The target is the flagellar secretion chaperone FliS from Eubacteriales.

Target sequence: MPNSTNSNPYSAYRQTSVSTATPDKLLLMLYDGAIRFLIQARVAMEQRNYEETNKWLQKLQDIFTELNISLDMEQGEIAVNLRKLYEFYQNEVLMANIEKSSERLKPVEDFLRSFRETWAKAAKIVNQQTNGLGKR

Starting nanobody binder, numbered sequentially along the chain: QVQLQESGGGLVQPGGSLRLSCAASGFTFSKYVMSWVRQAPGEGREWVSGILAVTGTTYYADSVKGRFTIARDNVKNTLYLLMDSLKSDDTAVYYCARIQYSRPTTVSWGQGTQVTVSS

Computed backbone of the complex, before any changes:
Amino acid sequence: MPNSTNSNPYSAYRQTSVSTATPDKLLLMLYDGAIRFLIQARVAMEQRNYEETNKWLQKLQDIFTELNISLDMEQGEIAVNLRKLYEFYQNEVLMANIEKSSERLKPVEDFLRSFRETWAKAAKIVNQQTNGLGKR
Amino acid sequence: QVQLQESGGGLVQPGGSLRLSCAASGFTFSKYVMSWVRQAPGEGREWVSGILAVTGTTYYADSVKGRFTIARDNVKNTLYLLMDSLKSDDTAVYYCARIQYSRPTTVSWGQGTQVTVSS
């Protein structure tokens, strides 16, 4: 009966274990939810339904706040830059709501889609490496 | 130092229920997104459920939606997973996880608790 300790590739996972088996599914769900809320807000704005617009944009803002508070500031400049991006786009969402401008939401949507894709690619690479090593 | 200690696993019959607990210490529990992740024998890790820090909104994998409930008690610094209508496919080691969505994402893991669904 093979011992899983004997079949494990050395200690590579032990030195980086904190980052190798991430629950990326939830992060991707947050980005997907943010995109969905933004789309619903744009539709409501174009229909001049500002009560619904406010509801959807508040839900979007809540996701940005979760992403901001979840950052590991011990990671230095990368985390600082992500926080600046989240805060910038939260301000853009606020201004879009004040102006009732669905066009001002387009750059926010582009950001969310781009970063969602970046996270999805990173998650796929990590899962393939982990699953491949876990089968050995 | 971050510490996560799971408990409440065990042997249960199909259709049965269990409640998992995860005692957290060494950090401000209420400020972190928390998740349950499971690993069946010979398989990779599968995300099961998560709960947000700010809003408390809950998320579930499709395979457990409607059967499992995640909850947190920020006073007791404890994460829960209430599992109902258990199936043999739910047999796994269940891990509590603290998540920071940085680049790369940082995850702190507990030691795991075994859940076995068997007649």
């Amino acid at each position: 009966m093979p011992n899983s300790t004997n079949s494990n590739p050395y200690s590579a996972y032990r030195q980086t274990s904190v980052s190798t088996a991430t629950p990326d599914k939830l992060l991707l769900m947050l980005y997907d939810g943010a995109i969905r809320f933004l789309i619903q807000a744009r539709v409501a704005m174009e229909q001049r339904n500002y009560e619904e617009t406010n509801k959807w944009l508040q839900k979007l803002q809540d996701i940005f706040t979760e992403l901001n508070i979840s950052l590991d500031m011990e990671q230095g400049e990368i985390a600082v830059n992500l926080r600046k991006l989240y805060e910038f786009y939260q301000n853009e969402v606020l201004m879009a709501n004040i102006e009732k401008s669905s066009e001002r939401l387009k750059p926010v949507e582009d950001f969310l889609r781009s970063f969602r894709e970046t996270w999805a690619k990173a998650a796929k690479i990590v899962n393939q490496q982990t699953n491949g090593l876990g089968k050995r | 130092q971050v510490q996560l200690q799971e408990s409440g696993g065990g042997l249960v019959q199909p259709g049965g229920s269990l409640r998992l607990s995860c005692a957290a210490s060494g950090f401000t529990f209420s400020k972190y997104v928390m998740s349950w992740v499971r690993q069946a024998p010979g398989e990779g890790r599968e995300w099961v459920s998560g709960i947000l820090a700010v809003t408390g909104t809950t998320y579930y994998a499709d395979s457990v939606k409607g059967r499992f409930t995640i909850a947190r008690d920020n006073v007791k610094n404890t994460l829960y997973l209430l599992m109902d209508s258990l199936k043999s496919d739910d047999t796994a080691v269940y891990y509590c996880a603290r998540i920071q969505y940085s680049r790369p994402t940082t995850v702190s893991w507990g030691q795991g608790t075994q859940v076995t669904v068997s007649s």

All structures and binding outcomes described here are computed predictions, not measurements.

## Variant 1: position 107

The binder receives phenylalanine in place of Val107, a CDR3 residue that rests against the target's Pro23. Should this mutation be adopted, the target is predicted to be held far more weakly. No reliable binding pose emerges, possibly because an aromatic ring is too large for the space that valine occupies. The starting design is kept.

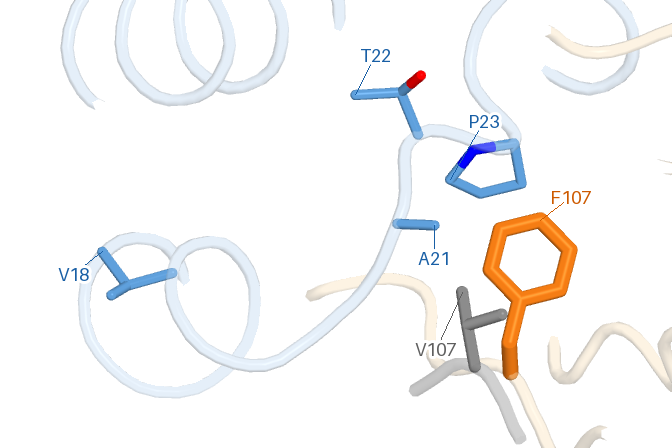
Phenylalanine (orange) in place of Val107 (gray), with target residues Val18, Ala21, Thr22 and Pro23 in blue. The close-ups each come from a single predicted structure, whose polar contacts are dashed; the description keeps to bonds found in a majority of the models.

## Variant 2: position 100

This variant has asparagine in place of Gln100, which contacts the target's Asp72 from CDR3. With asparagine, computed binding comes out weaker than for the starting design. The new contacts are uncertain, but since both side chains end in an amide, asparagine's shorter reach is a plausible cause. Gln100 stays.

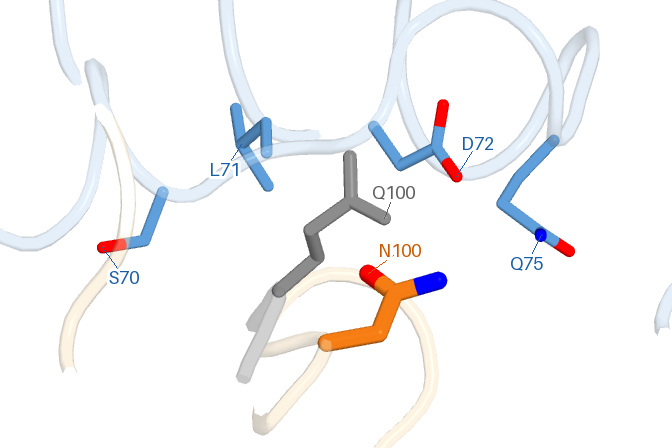
Asparagine in place of Gln100, near target residues Ser70, Leu71, Asp72 and Gln75.

## Variant 3: position 52

In CDR2, isoleucine goes in place of Leu52, which lies against the target's Leu30 and Glu66. The prediction is that this makes the nanobody bind far worse. The complex cannot be modelled with confidence. The two residues share size and hydrophobicity, so shape probably matters: isoleucine branches closer to the backbone. Leucine is retained.

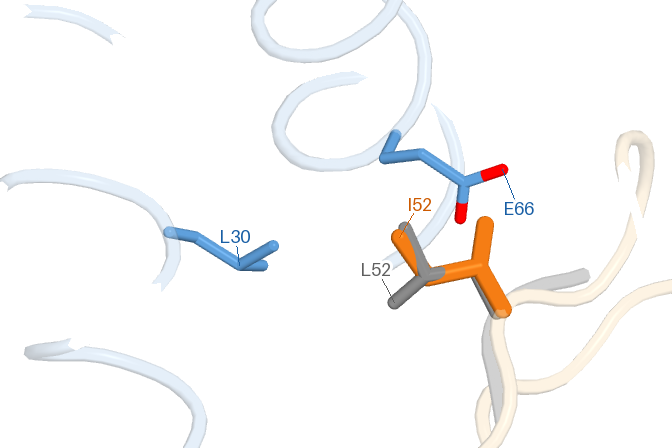
Isoleucine in place of Leu52, laid onto the earlier pose beside target residues Leu30 and Glu66.

## Variant 4: positions 52 and 55

Asparagine in place of Leu52 is paired with histidine in place of Thr55. The leucine touches the target's Leu30 and Glu66, while the threonine meets Asp62 and makes a backbone hydrogen bond to Glu66. With both mutations in place, the binder is expected to fall far short of the starting design. No dependable pose results. Lost hydrophobic packing or crowding by histidine could be responsible, and neither mutation is kept.

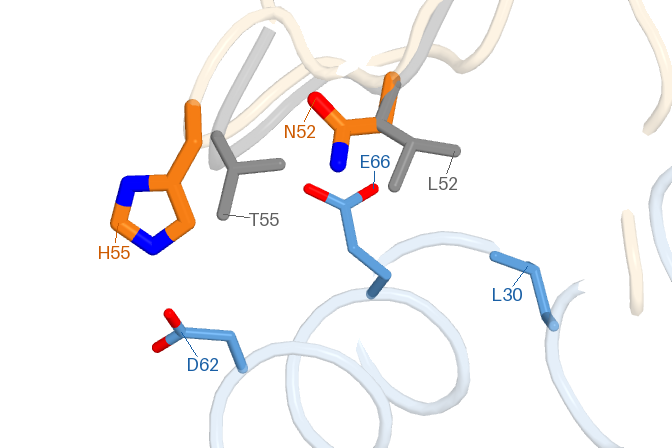
Asparagine in place of Leu52 and histidine in place of Thr55, laid onto the earlier pose with target residues Leu30, Asp62 and Glu66.

## Variant 5: position 103

Valine goes in place of Arg103, a CDR3 residue that leans on the target's Trp119 and hydrogen-bonds through its backbone to Gln75. What this does to predicted binding is leave it about as it is. Valine preserves both interactions and also touches the target's Ile78, which suggests that a positive charge is dispensable here. The starting design remains the best so far.

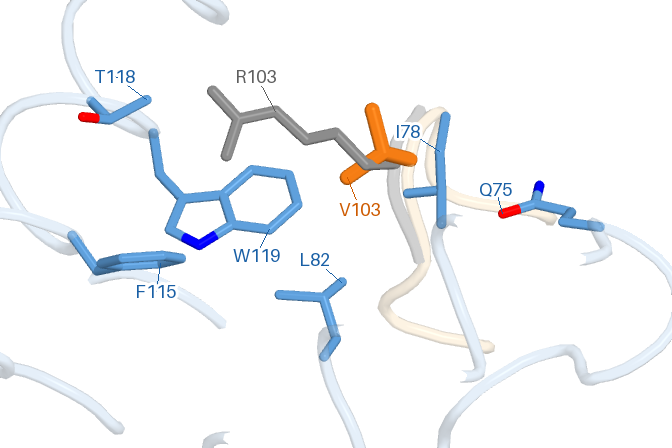
Valine in place of Arg103, among target residues including Gln75, Ile78 and Trp119.

## Variant 6: positions 31 and 103

Valine in place of Arg103 returns, now with arginine in place of Lys31, a CDR1 residue that grazes the target's Ile69. Should the pair be adopted, the target is expected to be held about equally tightly. Arg31 also only grazes Ile69, and Val103 again meets Ile78 and Trp119. The binder shifts, losing the bond from position 103 to Gln75 and the contact of its Ser102 with the target's Asp72. Gains and losses may cancel, and the pair is set aside.

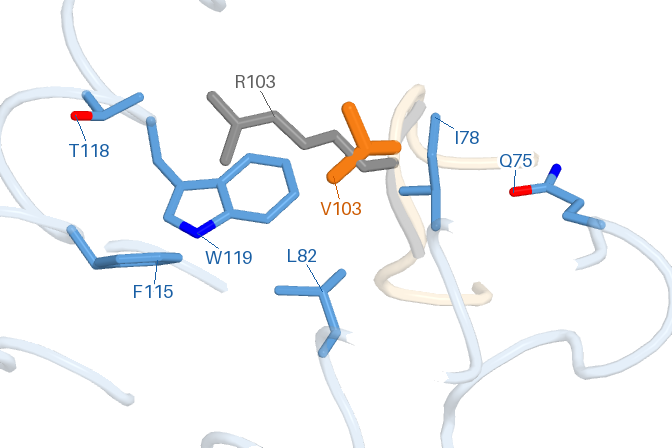
Valine in place of Arg103 in this variant, with target residues including Gln75, Ile78 and Trp119.

## Variant 7: positions 50 and 103

Lysine goes in place of Gly50, which in CDR2 scarcely reaches the target's Leu26, and histidine in place of Arg103, the partner of Gln75 and Trp119. With these mutations, modelled binding comes out far weaker than for the starting design. The binder has no trustworthy placement. A long, charged side chain may fit poorly beside Leu26, although histidine could also contribute. Both are dropped.

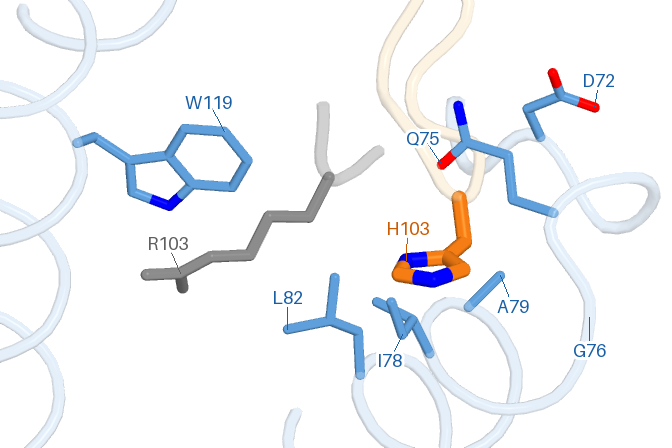
Histidine in place of Arg103, laid onto the earlier pose near target residues Gln75, Ile78 and Trp119.

## Variant 8: positions 50 and 102

Serine in place of Gly50, near the target's Leu26, accompanies glycine in place of Ser102, which contacts the target's Asp72 and Gln75. Together they are predicted to make the nanobody bind far worse. No convincing complex is available to show why. Added bulk in CDR2 and altered flexibility in CDR3 are both possibilities, and the starting design stands.

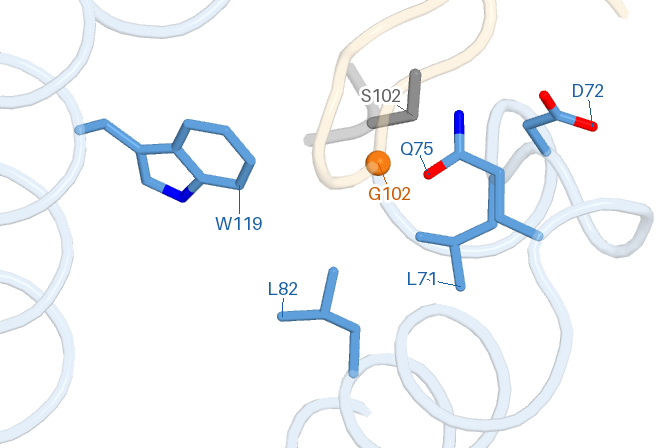
Glycine in place of Ser102, with target residues including Leu71, Asp72, Gln75 and Trp119.

## Variant 9: position 105

Tyrosine goes in place of Thr105, a CDR3 residue in light contact with the target's Val18, Ser19, Asp24, Leu27 and Trp119. With tyrosine in place, the binder is predicted to underperform the starting design by a wide margin. Its pose is unresolved, but a position with so many close neighbours probably lacks room for a large ring. Threonine stays.

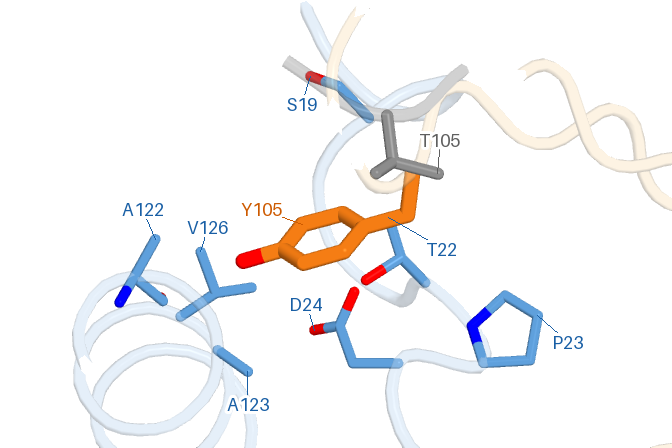
Tyrosine in place of Thr105, laid onto the earlier pose among target residues including Ser19, Asp24, Ala122 and Val126.

## Variant 10: positions 31 and 102

Arginine in place of Lys31, beside the target's Ile69, is combined with glycine in place of Ser102, which rests on Asp72 and Gln75. What the pair does to computed binding is strengthen it, and this becomes the best design so far.

Arg31 only brushes Ile69, and Gly102 lightly touches Gln75 and Trp119. The pose shifts, however: the binder's Tyr101 gains a backbone-to-backbone hydrogen bond with the target's Asp72, and its Arg45 a backbone hydrogen bond to Thr22, while its Arg103 leaves Trp119. Glycine may let CDR3 settle into a better shape, though neither mutation is tested alone. Since variant 8 also contains Gly102, its result now points toward Ser50.

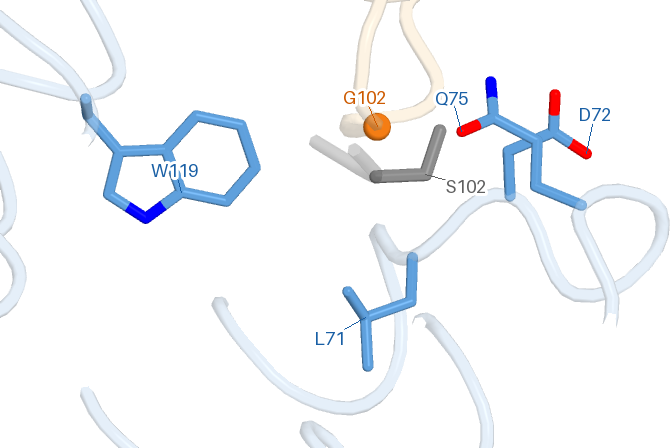
Glycine in place of Ser102, beside target residues Leu71, Asp72, Gln75 and Trp119.

## Variant 11: position 102

The design carrying Arg31 and Gly102 receives tyrosine in place of Gly102, which skims the target's Gln75 and Trp119. Should tyrosine be adopted, the target is predicted to be held far more weakly. No reliable pose is found. The loop may need the small size or backbone freedom of glycine, which is kept.

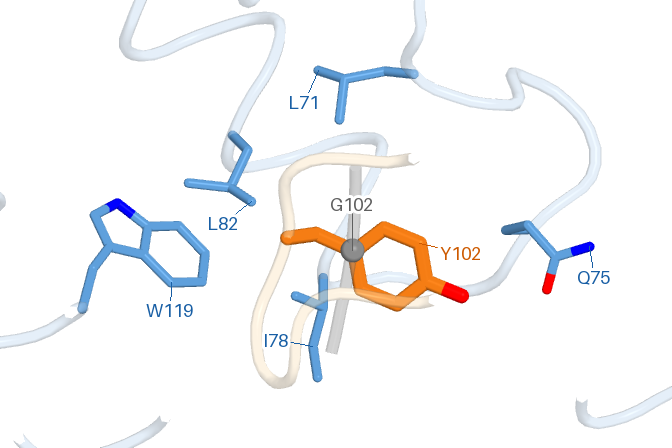
Tyrosine in place of Gly102, with target residues including Leu71, Gln75, Ile78 and Trp119.

## Variant 12: position 59

Glutamate goes in place of Tyr59, a CDR2 residue lying across the target's Leu26, Met29 and Leu30. With glutamate, predicted binding comes out weaker than for the best design so far. Glu59 still touches Leu26 and Met29 but misses Leu30. The binder's Val37 and Arg45 also lose the target's Thr22, and its Thr55 loses Asp62. A carboxylate is probably a poor cover for this hydrophobic patch, and Tyr59 remains.

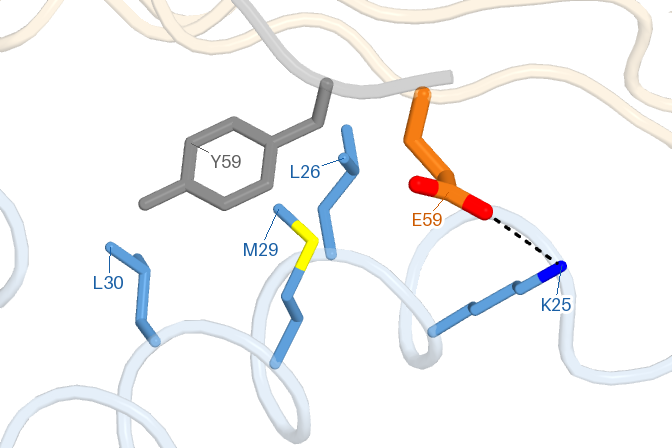
Glutamate in place of Tyr59, with target residues Lys25, Leu26, Met29 and Leu30.

## Variant 13: position 59

Facing the same three target residues, asparagine now goes in place of Tyr59. The prediction is that this makes the nanobody bind far worse than the best design so far. Its contacts cannot be assigned with confidence. Asparagine is neutral, so charge alone cannot explain both results, and the likelier common cause is loss of the broad aromatic surface. Tyrosine is again retained.

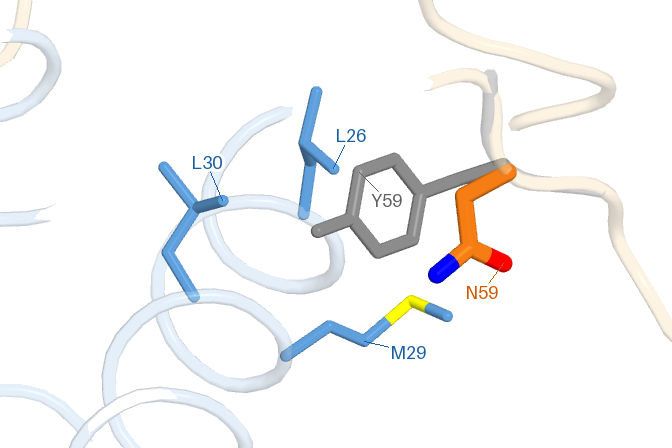
Asparagine in place of Tyr59, laid onto the earlier pose against target residues Leu26, Met29 and Leu30.

## Variant 14: positions 52 and 107

This variant has isoleucine in place of Leu52, which contacts the target's Leu30 and Glu66, and aspartate in place of Val107, which contacts Pro23. With both in place, the binder is expected to underperform the best design so far severely. No credible pose emerges. Isoleucine alone is damaging in variant 3, and a charge beside the nonpolar proline may add to the cost. Neither is carried forward.

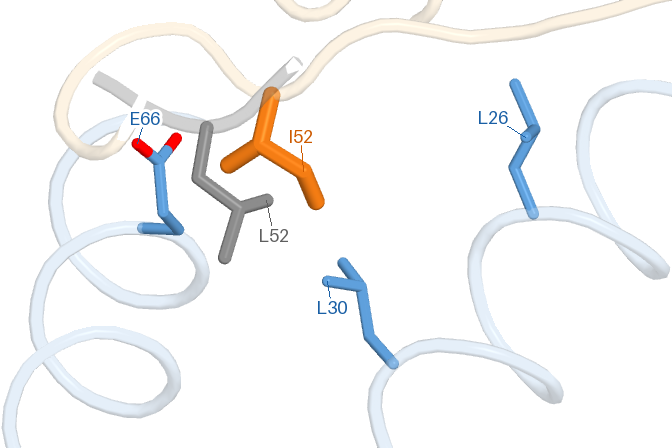
Isoleucine in place of Leu52, with target residues Leu26, Leu30 and Glu66.

## Variant 15: position 102

Asparagine goes in place of Gly102, whose contact with the target's Gln75 and Trp119 is slight. What this does to modelled binding is weaken it greatly.

Asn102 itself packs against Asp72 and Gln75 and hydrogen-bonds to the Asp72 backbone, and the binder's Arg103 regains Trp119. Yet the pose shifts, and CDR3 loses the backbone hydrogen bonds from Tyr101 to Asp72 and from Arg103 and Pro104 to Gln75. The side chain appears to gain its contacts at the expense of more valuable ones made by its neighbours. Glycine stays.

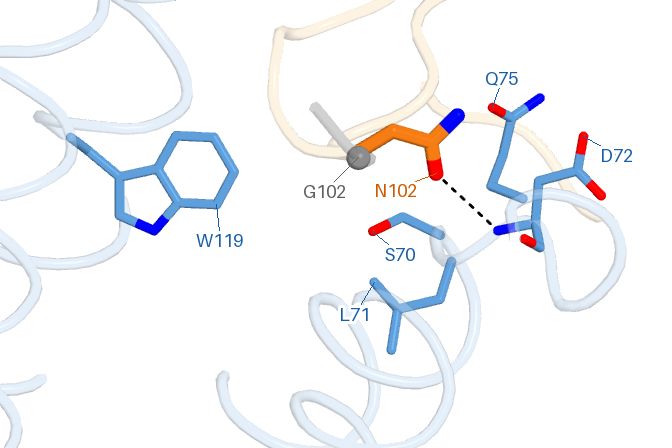
Asparagine in place of Gly102, with target residues including Ser70, Asp72, Gln75 and Trp119.

## Variant 16: position 103

Leucine goes in place of Arg103, which in the best design so far makes a backbone hydrogen bond to the target's Gln75. Should leucine be adopted, the target is expected to be held more tightly. Leu103 keeps that bond and packs against the target's Ile78 and Trp119, although the binder's Arg45 loses its bond to Thr22.

Valine reaches the same partners without benefit in variants 5 and 6. The longer leucine may fill this hydrophobic site better, though those variants also differ in having Ser102. Leu103 is carried forward.

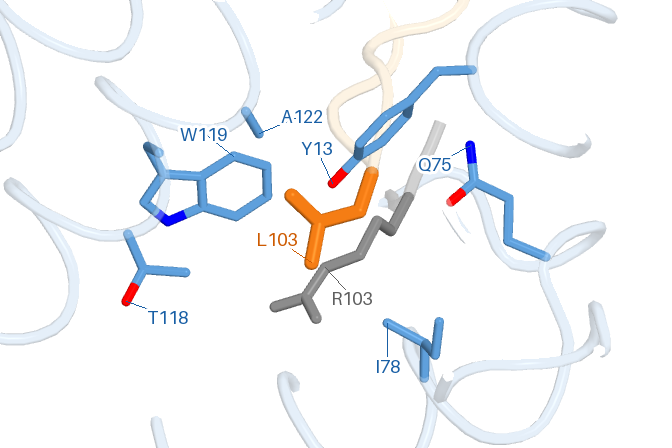
Leucine in place of Arg103, among target residues including Tyr13, Gln75, Ile78 and Trp119.

## Variant 17: position 33

In CDR1, alanine goes in place of Val33, which now presses against the target's Glu66. With alanine, computed binding comes out stronger than for the best design so far.

Ala33 only brushes the target's Leu26, Glu66 and Ser70. Elsewhere, the binder's Tyr32, Tyr101 and Thr106 gain contacts with Ser70, Glu66 and Asp72, respectively, while its Trp47, Tyr59 and Val107 lose those with Thr22, Leu30 and Pro23. The smaller side chain may let the loops settle toward the helix bearing Glu66 and Ser70. The mutation is kept.

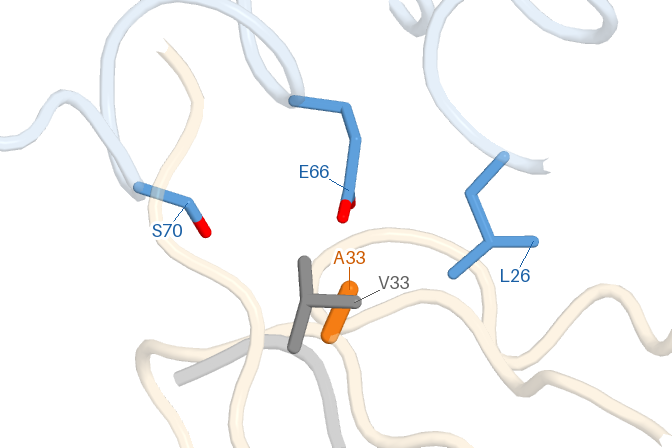
Alanine in place of Val33, with target residues Leu26, Glu66 and Ser70.

## The resulting design

Variant 17 is the best overall, with predicted binding far stronger than that of the starting design. It has arginine in place of Lys31, alanine in place of Val33, glycine in place of Ser102 and leucine in place of Arg103.

Final sequence: QVQLQESGGGLVQPGGSLRLSCAASGFTFSRYAMSWVRQAPGEGREWVSGILAVTGTTYYADSVKGRFTIARDNVKNTLYLLMDSLKSDDTAVYYCARIQYGLPTTVSWGQGTQVTVSS

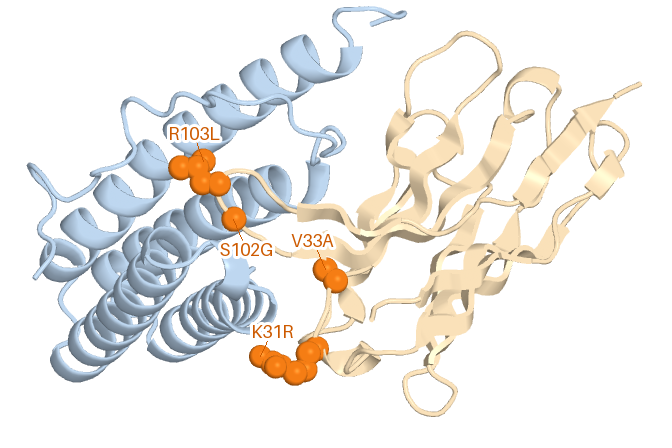
The whole final complex, with the target pale blue, the binder pale orange and the side chains that differ from the start as orange spheres.

In the confidently modelled final complex, CDR3 carries much of the interface. Its Tyr101 lies against the target's Leu27, Leu30, Glu66, Leu67 and Ser70 and pairs backbone to backbone with Ser70 and Asp72. The binder's Leu103, Pro104 and Thr106 hydrogen-bond to Gln75, and in this model Leu103 sits among the target's Tyr10, Tyr13 and Trp119. In CDR2, the backbones of Ala53 and Val54 bond to the target's Glu66, while in CDR1, Arg31 rests on Ile69 and bonds through its backbone to Ser70. The framework's Trp47 covers the target's Lys25, Leu26 and Met29.

The predictions favor a binder that preserves these backbone bonds and fits the target's hydrophobic patches closely, with leucine at 52, tyrosine at 59 and leucine at 103. They favor small residues where the loops seem to need room, namely alanine at 33, glycine at 102 and, less certainly, glycine at 50, along with the full length of glutamine at 100. They disfavor aromatic bulk at 102, 105 and 107, isoleucine at 52, smaller polar or acidic residues at 59, and side chains that add contacts of their own while displacing the CDR3 backbone from the target's Asp72 and Gln75.